Recognition of archaeal translation initiation factor 5A by a helical minibinder

The binder covered a surface of β-strands and loops on archaeal translation initiation factor 5A, where exposed valines lay among lysines and a run of acidic residues sat to one side. The starting design was a 67-residue minibinder with two helices. All structures and binding changes described here were computed, not measured.

Target sequence: MWEMKEIRELKVGRYVNIDESPCKIVSISTSKPGKHGSAKASIDAVDIFTGSKKSINAPVSTKVQVPQIDRRKGQVLSIRDNEVQIMDLETFETFSMAINEDHESPLVEGGETMYIVAMGKSKLL

Starting binder sequence: PQQYQEILENYDYLQYLLQQIFQEYEQQGGQNQQLFQQIMQLIEEIEELQEQQEKLQKEEKEKEQHQ

The predicted pose of the binder on its target:
Amino acid sequence: MWEMKEIRELKVGRYVNIDESPCKIVSISTSKPGKHGSAKASIDAVDIFTGSKKSINAPVSTKVQVPQIDRRKGQVLSIRDNEVQIMDLETFETFSMAINEDHESPLVEGGETMYIVAMGKSKLL
Amino acid sequence: PQQYQEILENYDYLQYLLQQIFQEYEQQGGQNQQLFQQIMQLIEEIEELQEQQEKLQKEEKEKEQHQ
């Protein structure tokens, strides 16, 4: 799920889809490459699932996809090598996800953890 | 007036620092957890300044409407 917005509406800390993946904006700079041209934006962002840098270079009037970011709380049911089994505390659905090394929430069996869902992907916070 | 200037100076400084740390993060292959966390902390600080700026701009607009 996503909506269209113009680049001029974006700020550092907002999200944008780049190559169909949700990215968090790290920097936006604008320039007008001549007194008659449209303002151009240079966006650098980090893919929130892979950690890769991605960029957009386009006029500020360019429409881009802004993903819906859903912040969720779950109970940790089990921990394995690279996976954690979680029960969502609102829906009570159970599923497994990979353990990303950059999670801030501690993973303790029986404990709570925070995770996000965007564009059909999930990641521990 | 002076509040605006301080917000703009802090914003510029944080953006500069974020750019430096993000460049280092990229040069290390985007795998350094500590740099990633620093990037996220800086973004949070920048978002807080953006909110302060928006609040001040809203207050100025309301004052103009009462003249």

Each step was built on the incumbent, the best design up to that point, and compared with it. Substitutions always refer to the binder.

Step 1. The L18W, E26W, I43F variant was predicted to be a greatly impaired binder. In the starting design, Leu18 and Ile43 flanked the target's Val26, with Ile43 also reaching Val12 and Lys24, while the binder's Glu26 paired with target Lys53. The variant could not be placed reliably. Its aromatic rings may have crowded the interface, but no single substitution could be blamed.

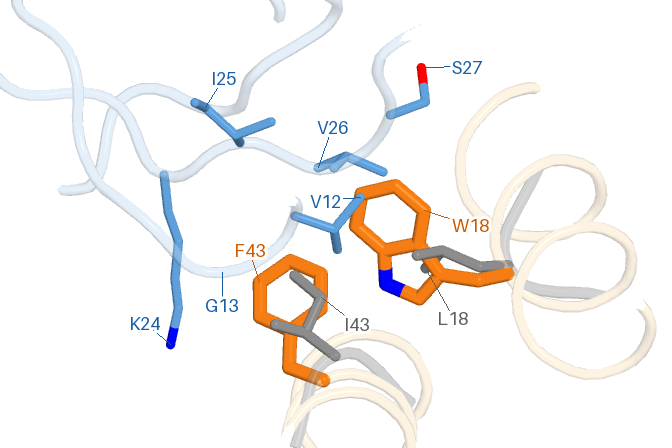
I43F and L18W, laid onto the earlier pose near target Val12, Lys24 and Val26, with old side chains gray, new ones orange and target residues blue. In every panel, a dashed line is a polar contact in that particular model; the discussion ignores those that don't recur across predictions.

Step 2. With G30Y, M40E and Q50Y, the binder was expected to hold the target far more loosely. The binder's Gly30 had only grazed target Gly51, Met40 had brushed Lys24 and Val46, and Gln50 had rested on Lys11. No dependable binding geometry emerged, leaving the effects of added bulk and added charge unresolved.

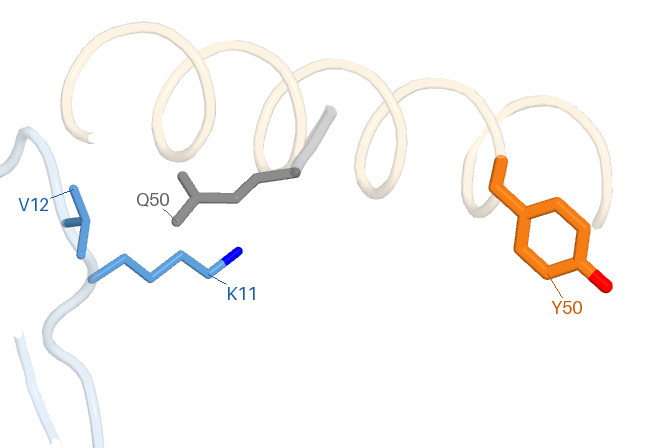
Q50Y, laid onto the earlier pose beside target Lys11 and Val12.

Step 3. The predicted affinity conferred by G30S trailed the incumbent's by a wide margin, and the binder's placement became uncertain. Gly30 lay in the loop between the helices, and its marginal contact with target Gly51 hardly explained the loss. The turn may have required a backbone conformation that glycine adopts most easily.

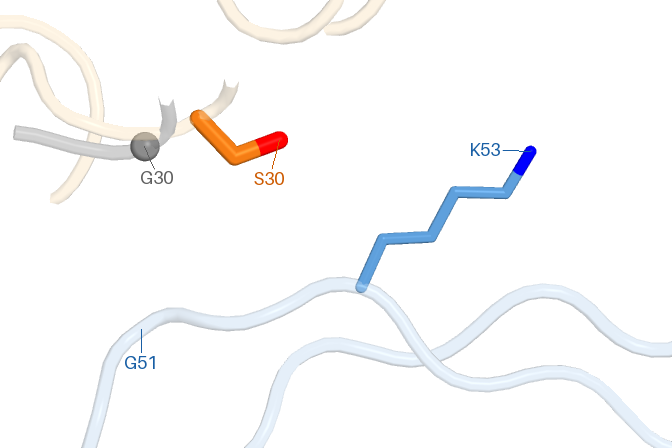
G30S with target Gly51 and Lys53.

Step 4. For the Q33V, Q50L, Q65G variant, the modelled interface bound much worse. The binder's Gln33 had lain against target Glu101 and Asp102, and Gln50 against Lys11, while Gln65 had no lasting contact. Without a trustworthy model of the complex, the loss could not be divided among the substitutions.

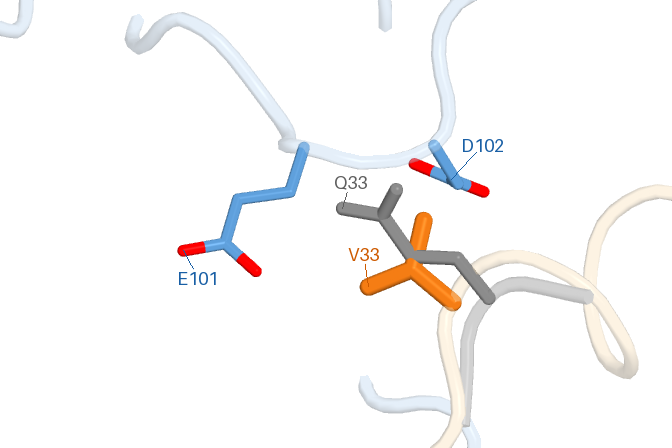
Q33V with target Glu101 and Asp102.

Step 5. As a result of L18F, F22W and F36R, much predicted affinity was lost. The binder's Leu18 and Phe22 had covered target Val26, and Phe36 had lain on Val46 and Asp102. No convincing pose remained. Enlarging the first pair and placing a charge by Val46 plausibly disrupted this largely nonpolar patch.

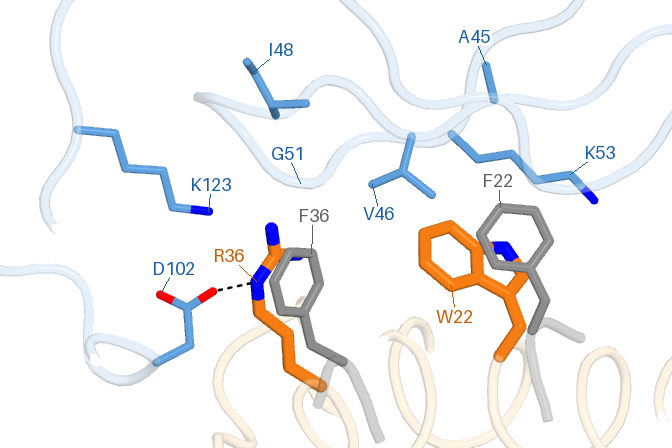
F22W and F36R among target Val46, Ile48, Lys53 and Asp102.

Step 6. Per the model, E26Q, M40Y and E47P together probably lowered affinity sharply, and the variant found no settled position. The substitutions removed the charge that paired with target Lys53, set a ring near Lys24 and Val46, and put proline into the second helix opposite Gly13. Proline's tendency to break helices made it a suspect, though an unproven one.

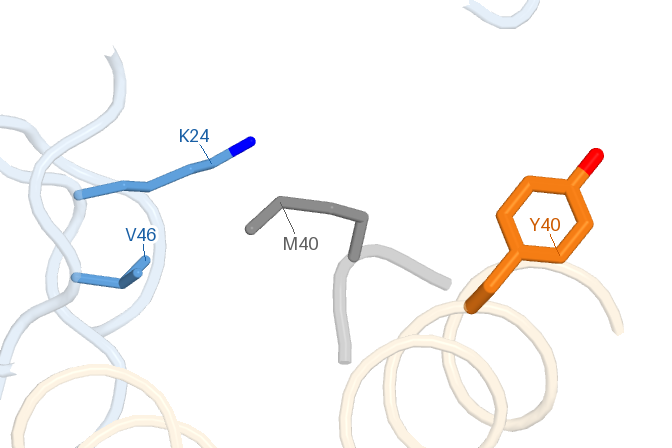
M40Y, laid onto the earlier pose near target Lys24 and Val46.

Step 7. The Q33V variant was predicted to be an improved binder. Like the glutamine before it, Val33 lay against target Glu101 and Asp102, so the contacts offered no clear explanation; a compact side chain may simply have fitted that loop more easily. The result suggested that the loss in step 4 involved the accompanying substitutions. This variant became the incumbent.

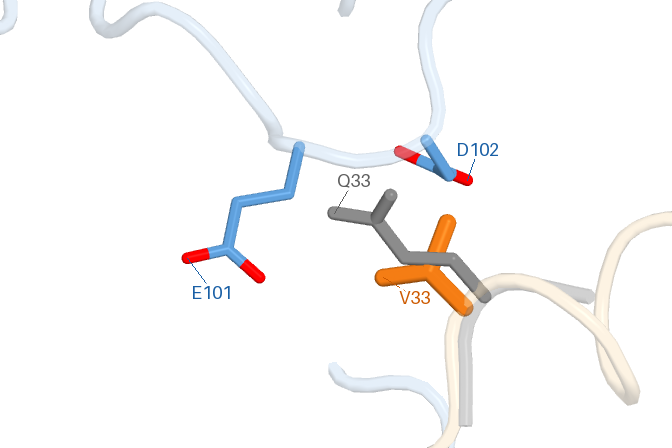
Q33V with target Glu101 and Asp102.

Step 8. With E47D, the binder was expected to hold the target far more loosely. Glu47 had rested on target Gly13, whereas the shorter Asp47 formed a salt bridge with Arg14, and the binder's Ile43 picked up Gly13. These apparently reasonable contacts did not account for the loss, and the substitution was dropped.

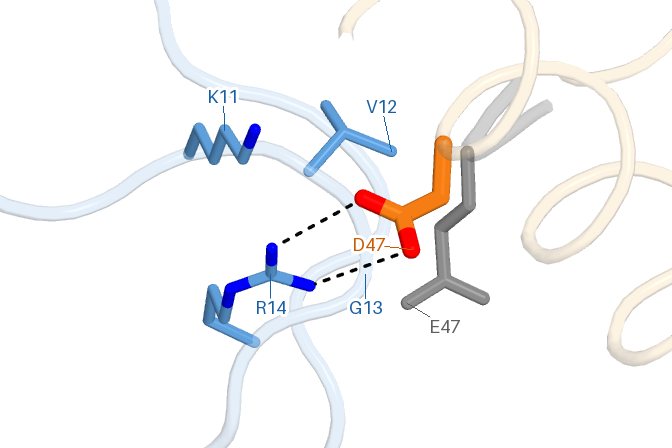
E47D with target Gly13 and Arg14.

Step 9. The predicted affinity conferred by E26M, Q37R and I43G exceeded the incumbent's. The binder's Gln37 had scarcely reached the target's acidic loop, but Arg37 lay on Asp102 and hydrogen-bonded to the backbone of Glu101, Asp102 and His103, a natural role for a long, positively charged donor. Met26 stayed against target Lys53 without the salt bridge, and Gly43 gave up most of the isoleucine's packing.

Elsewhere, the binder's Gln19 gained a hydrogen bond to the backbone of target Val26, Phe22 reached Asp44 and Phe36 reached Ile48, while Tyr25 and Glu47 lost their packing on Gly51 and Gly13, respectively. Removing bulk at position 43 may have let the helices settle differently, but no substitution was tested alone. All three passed into the new incumbent.

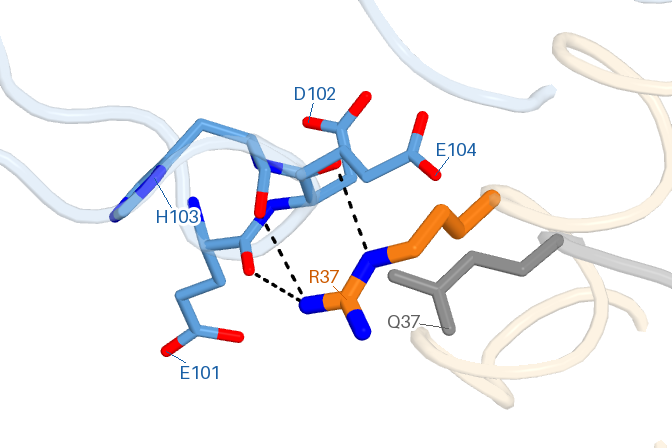
Q37R with target Glu101, Asp102, His103 and Glu104.

Step 10. For the M40H variant, the modelled interface bound much worse. Met40 had by now spanned target Lys24, Val46 and Ile48; histidine kept only Ile48 and added a hydrogen bond to Lys123. The binder's Gln41 gained a bond to target Glu104, and Arg37 lost its bond to Glu101. A rigid, polar ring probably suited this nonpolar site poorly.

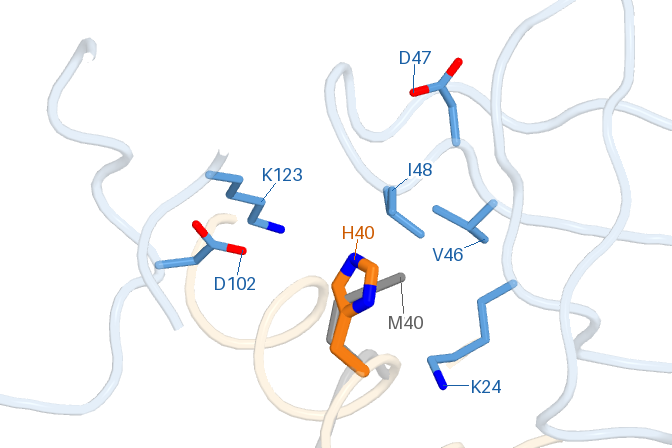
M40H among target Lys24, Val46, Ile48 and Lys123.

Step 11. When E47D was tried on the new incumbent, predicted affinity was neither appreciably gained nor lost. Glu47 had packed against target Arg14 and paired with Arg71; Asp47 paired with Arg14 instead, and the binder's Glu54 lost its salt bridge to Lys11. The contrast with step 8 suggested that the cost of shortening this acid depended on the surrounding interface. Glu47 was retained.

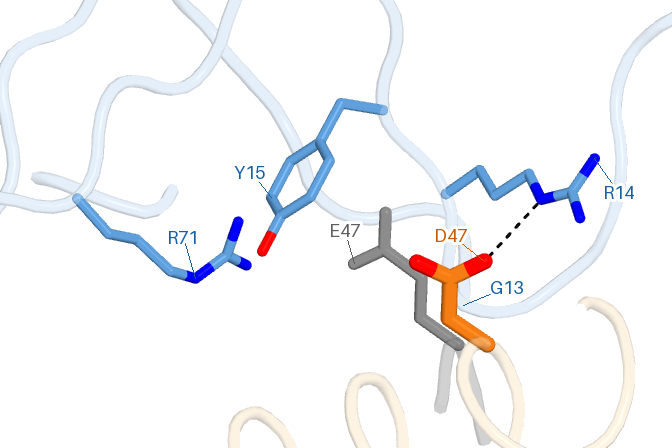
E47D with target Arg14, Tyr15 and Arg71.

Step 12. Per the model, Q19N probably did little to alter affinity. Gln19, on the first helix, had hydrogen-bonded to the backbone of target Val26, while the shorter asparagine made no persistent contact. That bond therefore seemed dispensable, and the incumbent stood.

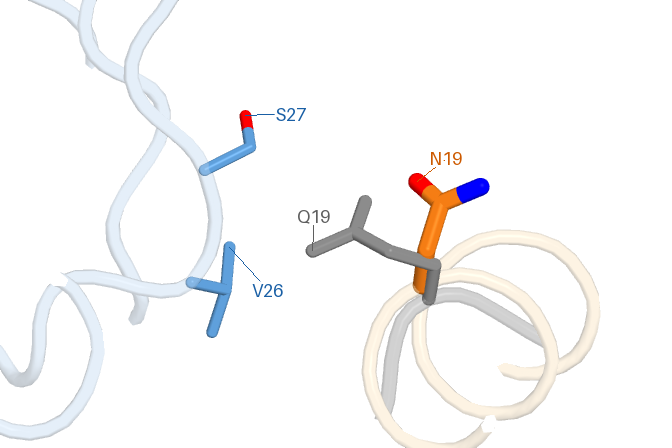
Q19N with target Val26 and Ser27.

Step 13. The V33E, E47D, E54T variant was predicted to be an impaired binder. Glu33 brought a negative charge close to target Glu101, and the binder's Arg37 lost its bond to that residue. Thr54 gave up the salt bridges to target Lys11 and Arg14, while Asp47 again paired with Arg14. Since E47D alone had been tolerated, repulsion at position 33 and lost attraction at position 54 were the likelier causes.

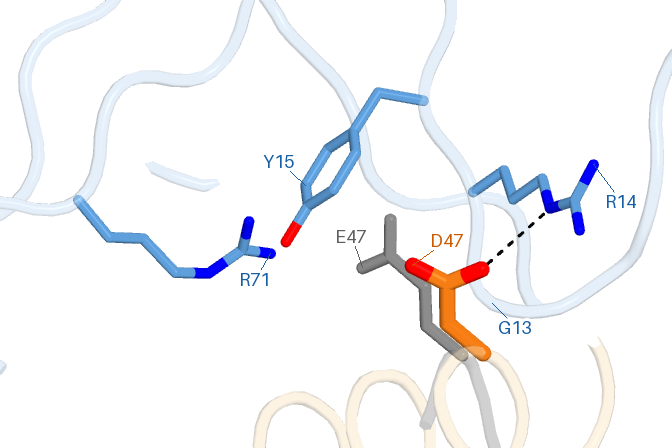
E47D with target Gly13, Arg14 and Arg71.

Step 14. With Q41R, the binder was expected to hold the target about as tightly as the incumbent did. A glancing contact with target Glu104 became a salt bridge, perhaps one too exposed to water to contribute much. The substitution was not adopted.

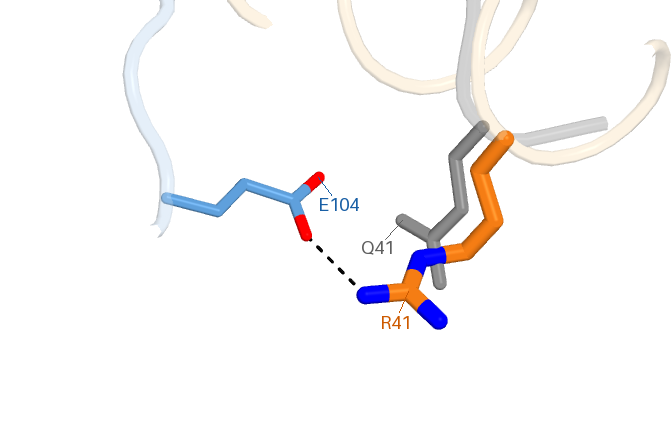
Q41R with target Glu104.

Step 15. The predicted affinity conferred by M40I roughly equalled the incumbent's. Ile40 kept target Ile48 but not Lys24 or Val46, and the binder's Ile39 took up contact with Val46. Arg37 again lost its bond to target Glu101. Histidine had shed the same contacts at great cost, so nonpolar character, perhaps helped by Ile39, seemed to matter more than reach. Met40 stayed.

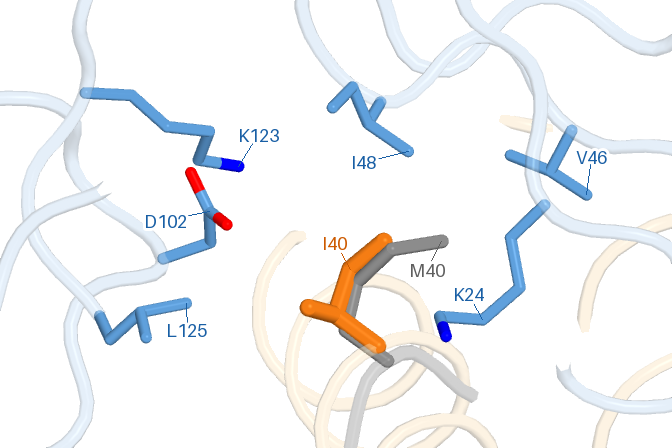
M40I among target Lys24, Val46 and Ile48.

Step 16. For the E44Q variant, the modelled interface bound about the same. The binder's Glu44 had formed salt bridges with target Lys24 and Arg71 and a hydrogen bond with Tyr15; glutamine only hydrogen-bonded to Arg71. A neutral amide apparently sufficed, possibly because it cost less to remove from water. The incumbent was kept.

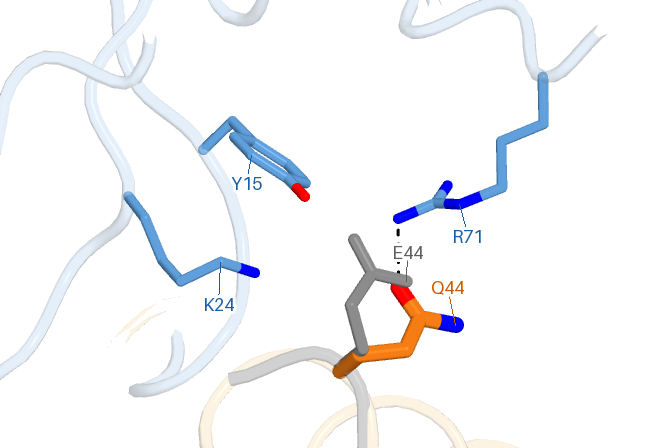
E44Q with target Tyr15, Lys24 and Arg71.

Step 17. As a result of F22A, predicted affinity was lost. The binder's Phe22 had spread across target Val26, Asp44, Val46 and Lys53, whereas alanine reached only Val26. Gln19 lost its backbone hydrogen bond, and Met40 left target Val46. New packing by the binder's Tyr25 on Val46 and Gly51 evidently did not replace the ring's coverage.

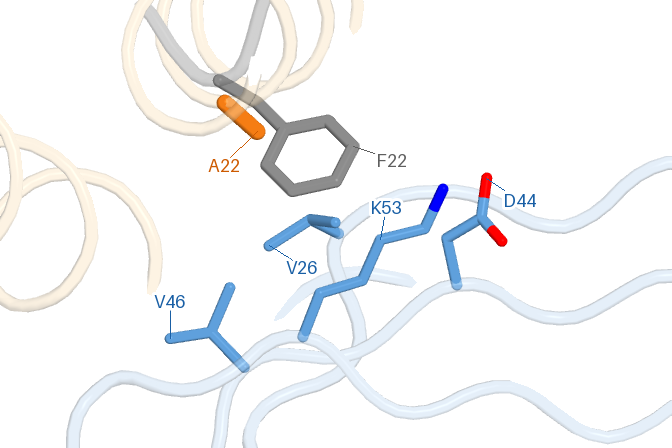
F22A with target Val26, Asp44, Val46 and Lys53.

The best design overall was that of step 9, carrying E26M, Q33V, Q37R and I43G. It was predicted to bind far better than the starting design, through a confidently modelled interface.

Final binder sequence: PQQYQEILENYDYLQYLLQQIFQEYMQQGGQNVQLFRQIMQLGEEIEELQEQQEKLQKEEKEKEQHQ

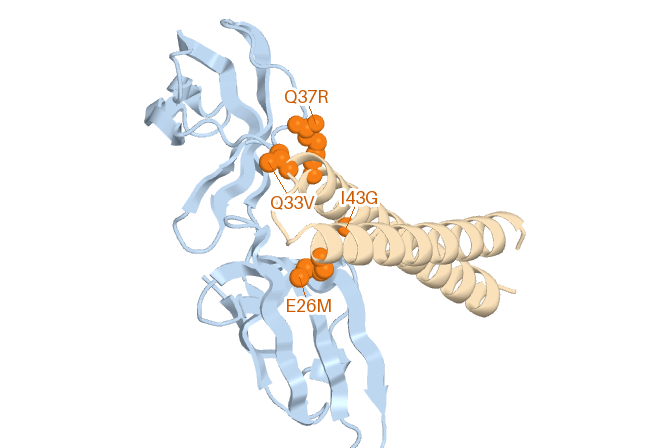
The whole final complex, with the target pale blue, the binder pale orange and the side chains that differ from the start as orange spheres.

The predictions favored a nonpolar cover for the target's Val26, Val46 and Ile48, supplied by the binder's Leu18, Phe22, Phe36 and methionine or isoleucine at position 40. At the target's acidic loop they favored a small, uncharged Val33, along with Arg37 bonding to the backbone, although Arg37 was supported only in combination with Met26 and Gly43. The target's basic Lys11, Arg14, Lys24 and Arg71 were met by the binder's Glu44, Glu47, Gln50 and Glu54, where some variation was tolerated and an individual salt bridge was a poor guide to predicted affinity.

The predictions disfavored replacing the binder's loop residue Gly30, stripping the ring from position 22 and placing histidine at position 40. Less certainly, because these came in combinations, they also disfavored bulkier aromatics around the target's Val26, an acid facing its Glu101 and removal of the binder's charge at position 54.